# Minibinder design against the periplasmic heavy metal sensor

Target, the periplasmic heavy metal sensor: MRQLLVTLILTLPLMTLSAQPDHKSGDSQSSKAMGIWKMTEELELTENQAEKFFPKFRAHQDAVDKLRREQRMSLKSIHESLKDGKDVSDKDLAAAIKAFEKIETSKISTRVDFIESLEGVLTTSQRAKLMLAPDKMRREAKENIKKHKKSRQRRQKRDRW

Starting binder: SESAEDIVLEIEEFVLDLVEEDDAFGDEEKMIEMVEEHIEEVLEQGNPSPETSEEVYERAMAKLQVLLILRDL

All structures and binding effects here were computed, not measured, and should be read as predictions.

## The binder's loop and helix 3

Step 1 applied p.Ala24Tyr and p.Tyr57Gln to the starting binder, the initial reference, and predicted affinity was neither gained nor lost. Tyr24 only grazed target Arg72, as alanine had, while Gln57 gave up the tyrosine's packing against target Asp27. Neither substitution was kept.

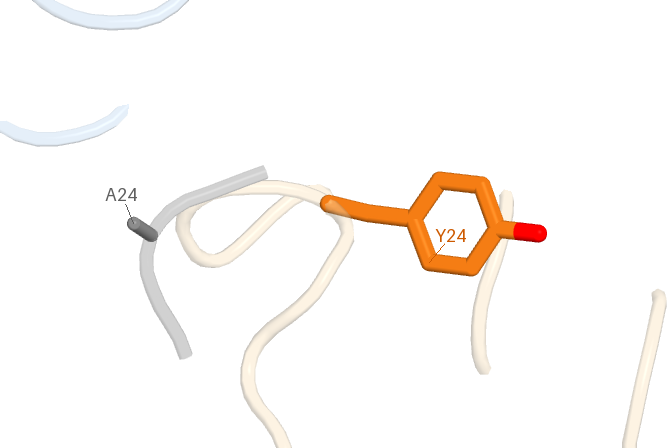
The p.Ala24Tyr site, with the old binder overlaid on the new pose, the old side chain gray and the new one orange, and no target residue (blue in close-ups) near enough to draw. Only one of the repeated predictions is pictured each time, with dashes for its possible hydrogen bonds; the description keeps to bonds found in a majority of the models.

In step 2, p.Asp27Thr and p.Ala62Thr made the modeled binder stick more tightly. Thr27 still lay against target Arg72 and Thr62 against target Met34, so their own contacts did not explain the gain. Nearby, binder Asp22 formed a salt bridge with target Arg68, and binder Phe25 reached target Lys76. This variant became the reference.

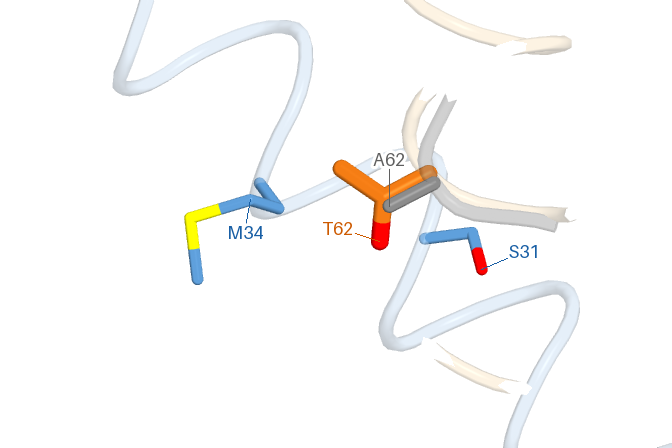
The p.Ala62Thr substitution beside target Ser31 and Met34.

For predicted binding, p.Lys63Ile in step 3 was neither a gain nor a loss. The lysine had brushed target Ala141, whereas isoleucine rested against target Ile9. That new hydrophobic contact apparently added little, and the reference stood.

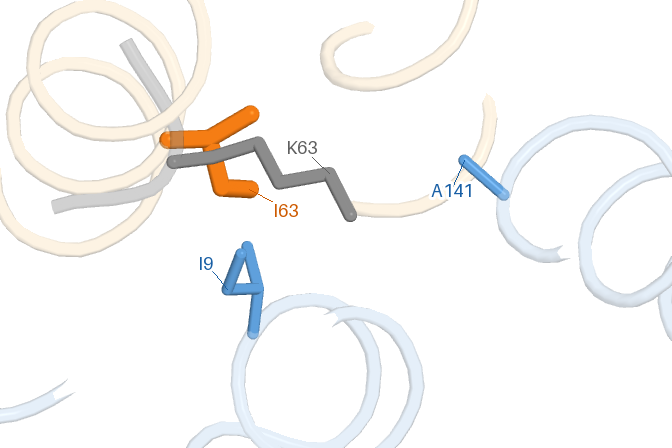
The p.Lys63Ile substitution with target Ile9 and Ala141.

The step 4 variant, p.Asp22Leu with p.Leu70Trp, was expected to bind far more weakly than the reference. Leu22 lost the salt bridge to target Arg68. Trp70 kept target Met39, Ala133 and Met137 but exchanged Pro134 for Glu42. The indole may have been too bulky for this nonpolar site, though neither substitution was tested alone. Both were dropped.

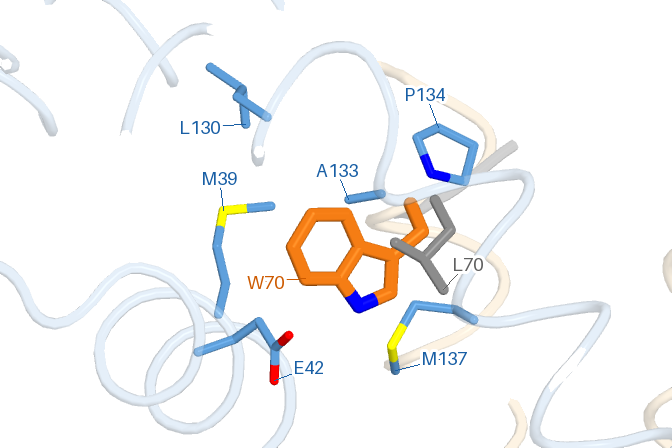
The p.Leu70Trp substitution among target Met39, Glu42, Leu130, Ala133, Pro134 and Met137.

Step 5 set p.Phe25Thr with p.Glu28Asp against the reference: the variant was predicted to bind more weakly. Phe25 had spanned target Arg72, Leu75, Lys76 and His79, but the short threonine reached only His79. Position 28 switched its salt bridge from target Lys32 to Arg68 and approached the like charge of target Asp65. Lost packing or repulsion could have been responsible, and the pair was discarded.

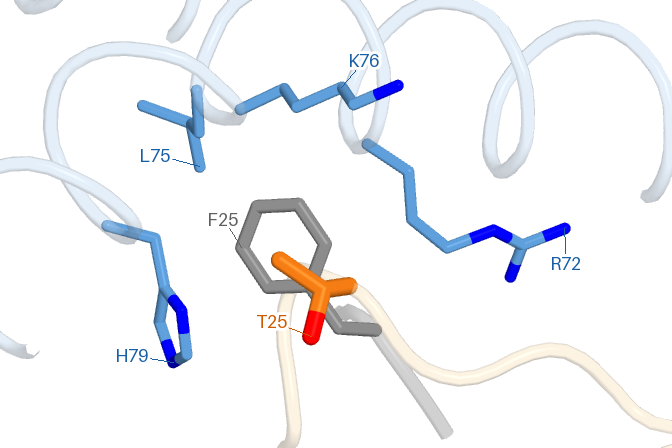
The p.Phe25Thr substitution facing target Arg72, Leu75, Lys76 and His79.

## The tip of helix 3 and its surroundings

As a result of p.Glu20Tyr and p.Asp72Ile in step 6, much predicted affinity was lost. Tyr20 stayed against target Arg138 without the salt bridge to target Lys142. Ile72 kept a backbone hydrogen bond to target His60 and packed against target Gln61 and Val64, but could not pair with Arg68. Removing two acids that faced basic residues probably outweighed any relief of repulsion from target Asp65. The reference stood.

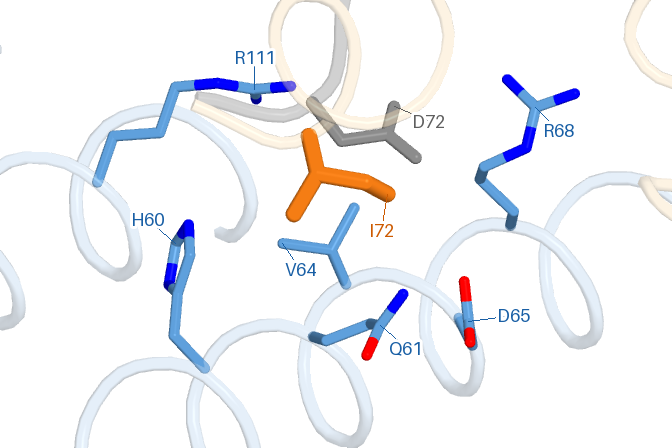
The p.Asp72Ile substitution with target His60, Gln61, Val64, Asp65, Arg68 and Arg111.

Put simply, p.Tyr57Arg and p.Arg71Met in step 7 made the modeled binder stick far less tightly. Arg57 lost the tyrosine's contacts with target His23 and Lys24. Met71 removed a like charge beside target Arg68 and still packed there, which looked favorable, yet binder Asp22 lost its salt bridge to that arginine. The cause remained unresolved, and neither was kept.

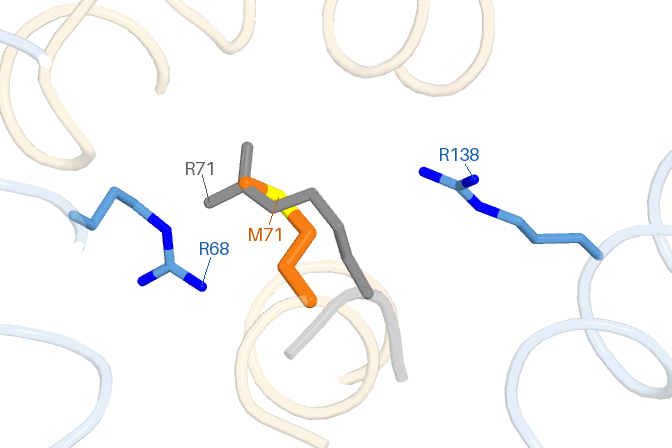
The p.Arg71Met substitution of step 7 with target Arg68 and Arg138.

Step 8 combined p.Leu16Val with p.Arg71Met, a large setback in predicted binding. In the reference, Leu16 had leaned on target Lys142 and Arg71 on target Arg68. The variant could not be placed reliably on the target, leaving no new contacts to interpret, and it was discarded. Met71 was common to this loss and the previous one, but was not isolated.

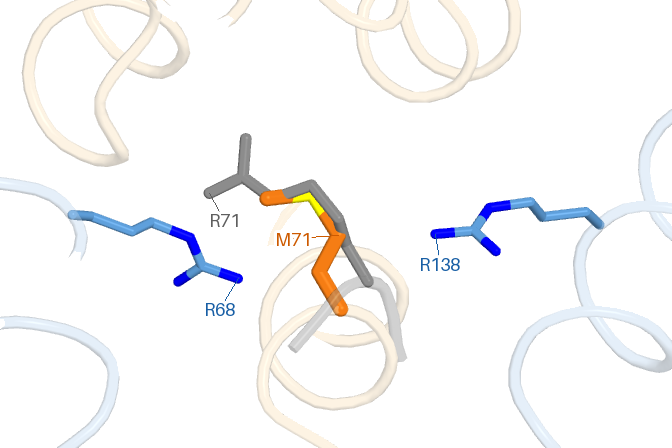
The p.Arg71Met substitution of step 8 with target Arg68 and Arg138.

## Packing surfaces of the loop and helix 3

With p.Asp6His and p.Phe25Met, the step 9 variant was expected to bind more tightly than the reference. His6 gave up a hydrogen bond to target His148 and a salt bridge to target Arg155. Met25 no longer packed against target Arg72 but, unlike threonine, still covered Leu75, Lys76 and His79. The backbone of binder Gly26 gained a hydrogen bond to target Arg72. A long, flexible side chain may have let the loop settle, although the gain belonged to the pair. Both were carried forward.

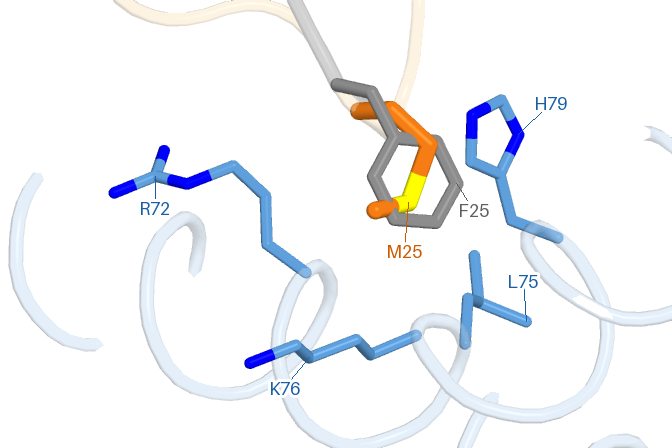
The p.Phe25Met substitution facing target Arg72, Leu75, Lys76 and His79.

Step 10 compared p.Gln65Tyr plus p.Leu67Tyr with the reference: the variant was computed to bind more tightly. Tyr65 retained the glutamine's partners, target Ser31 and Lys32, perhaps offering them a broader surface. Tyr67 just reached target Ala141, where leucine had made no lasting contact. Binder Leu73 also exchanged target Phe57 for Phe114. Both tyrosines entered the reference.

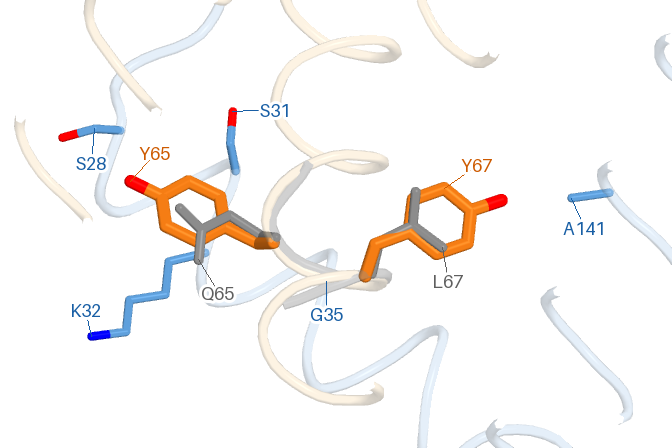
The p.Gln65Tyr and p.Leu67Tyr substitutions with target Ser28, Ser31, Lys32, Gly35 and Ala141.

As a result of p.Val66Leu alone in step 11, predicted affinity was gained. Valine had packed only against target Gly35, whereas leucine extended to target Lys38, Met39 and Met137. The extra carbon probably filled nonpolar space between the methionines and the lysine's aliphatic stem. This variant became the reference.

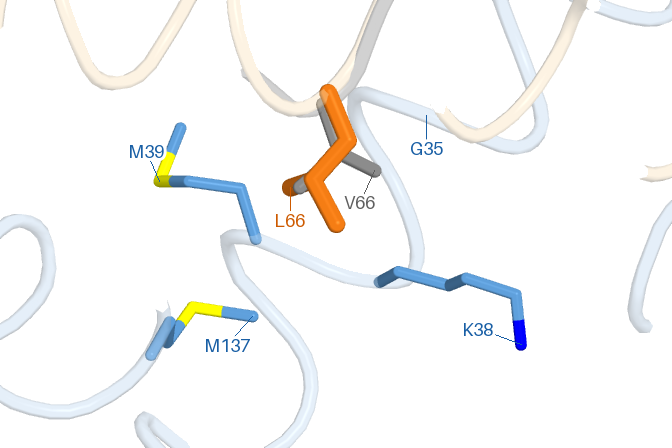
The p.Val66Leu substitution among target Gly35, Lys38, Met39 and Met137.

## The supporting helices and the loop

In step 12, p.Glu2Leu and p.Arg59Lys left the modeled binder sticking about as before. Neither position held a consistent target contact with either side chain. Binder Asp72 gained a salt bridge to target Arg111 without evident benefit, and the reference was retained.

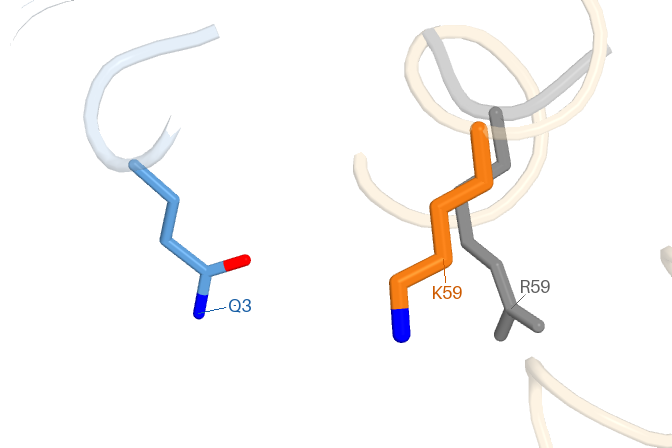
The p.Arg59Lys substitution with target Gln3.

Step 13 tried p.Arg59Lys alone, which was neither an advance nor a setback in predicted binding. One positive side chain replaced another without engaging the target, and the substitution was not kept.

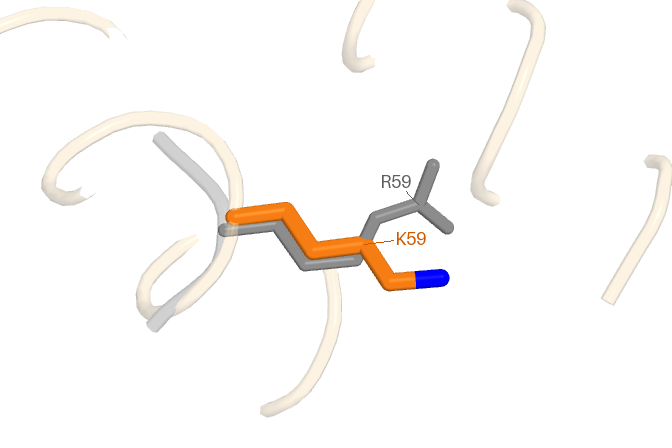
The p.Arg59Lys substitution, with no target residue near enough to draw.

The p.Leu43Phe variant of step 14 was expected to bind far more weakly than the reference. This helix 2 position had no stable target contact before or after. However, binder Asp22, Met25 and Gly26 lost their respective contacts with target Arg68, Leu75 and Arg72. The larger ring may have disturbed the binder's own packing and displaced the loop. It was discarded.

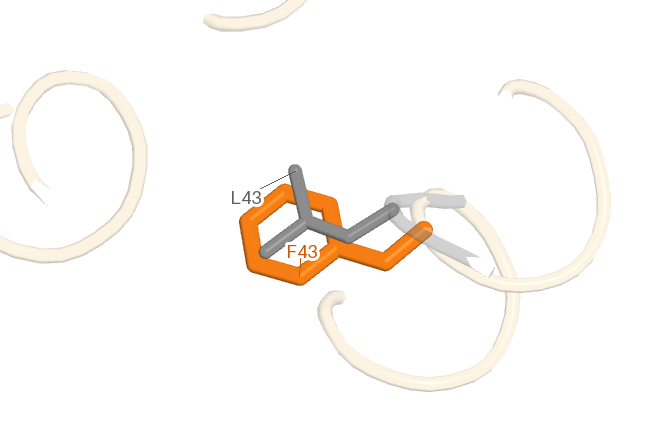
The p.Leu43Phe substitution, with no target residue within drawing range.

Step 15 weighed p.Ala24Pro with p.Arg59Lys against the reference: predicted binding was about the same. Pro24 settled against target Gln71 and Leu75, which alanine had only skimmed, while Lys59 remained unengaged. Closer packing brought no clear advantage, so the reference stood.

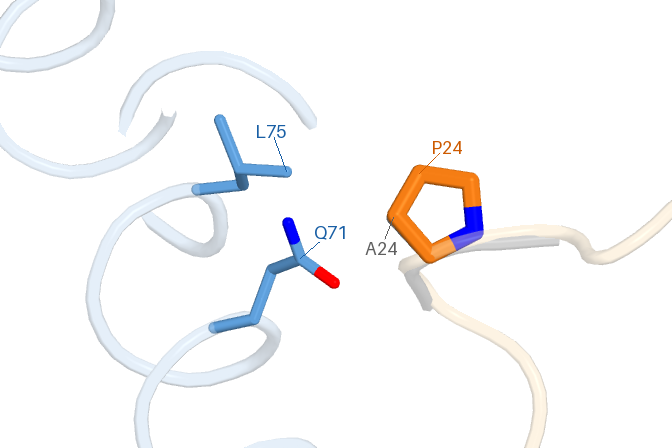
The p.Ala24Pro substitution beside target Gln71 and Leu75.

With p.Phe14Lys in step 16, computed affinity was neither gained nor lost. Neither side chain at this helix 1 position held on to the target, which may explain why so large a chemical change was tolerated. It was not carried forward.

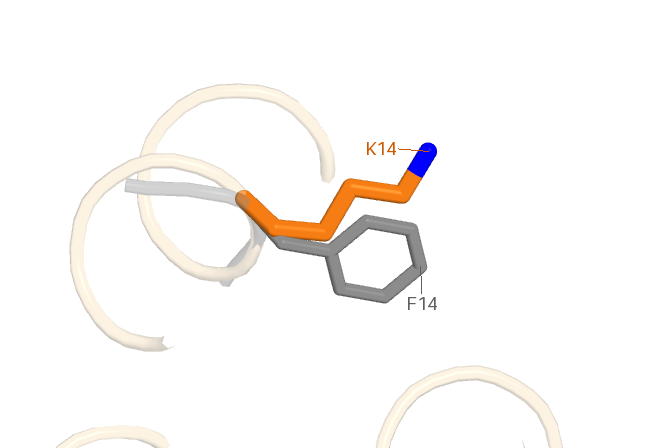
The p.Phe14Lys substitution, with no target residue close enough to show.

In step 17, p.Asp22Ser and p.Ala24Pro left the binder predicted to stick much as before. Pro24 again met target Gln71 and Leu75, while Ser22 lost the salt bridge to target Arg68. That bridge therefore seemed dispensable, at least alongside Pro24. The reference was unchanged.

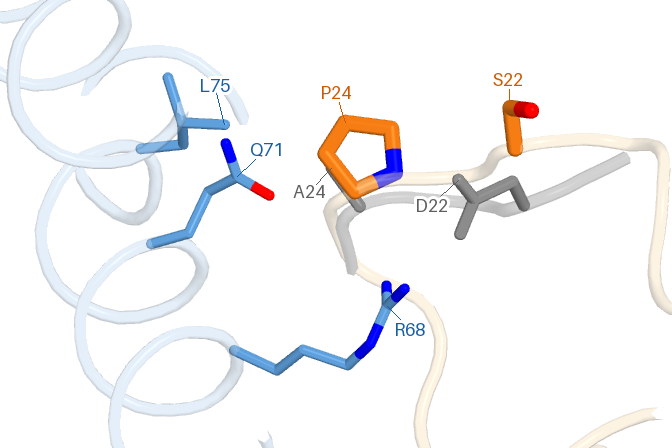
The p.Asp22Ser and p.Ala24Pro substitutions with target Arg68, Gln71 and Leu75.

## The whole interface

The best design overall was the reference from step 11: SESAEHIVLEIEEFVLDLVEEDDAMGTEEKMIEMVEEHIEEVLEQGNPSPETSEEVYERAMTKLYLYLILRDL

It carried p.Asp6His, p.Phe25Met, p.Asp27Thr, p.Ala62Thr, p.Gln65Tyr, p.Val66Leu and p.Leu67Tyr. Its interface was modeled with confidence, and its predicted binding was far better than that of the starting binder.

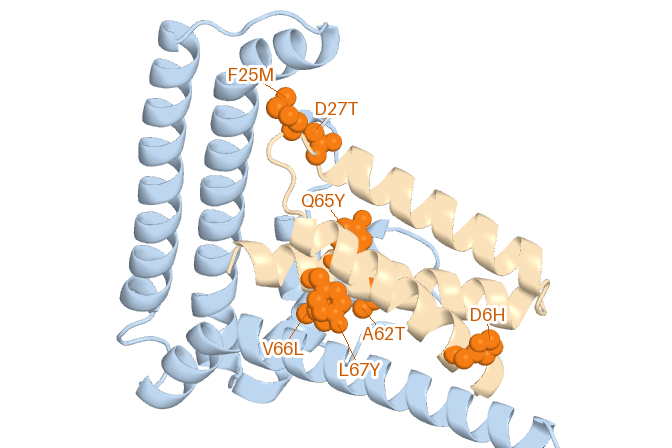
The final complex, with the target pale blue, the binder pale orange and side chains that differ from the start as orange spheres.

The predictions favored an aliphatic face along the end of helix 3. Binder Leu66, Ile69, Leu70 and the terminal Leu73 together covered target Ile36, Met39, Phe57, Phe114, Leu130, Pro134 and Met137. Leucine at 66 was the only gain traced to a single substitution. Thr62 and Tyr65, each introduced within a favorable pair, extended this face toward target Ser31, Lys32 and Met34.

In the loop, the favored designs had a large nonpolar residue at 25 against target Leu75, Lys76 and His79, with binder Gly26 and Thr27 meeting target Arg72. They also kept acids at binder positions 13, 20 and 72, opposite target Lys149, Lys142 and Arg68, while helix 1 packed against target Ile145 and His148.

The predictions argued against phenylalanine at binder position 43, even though it lay outside the contact surface. On the weaker evidence of paired substitutions, they also disfavored tryptophan at 70, threonine at 25, methionine at 71, and removing the acids at 20 and 72 together.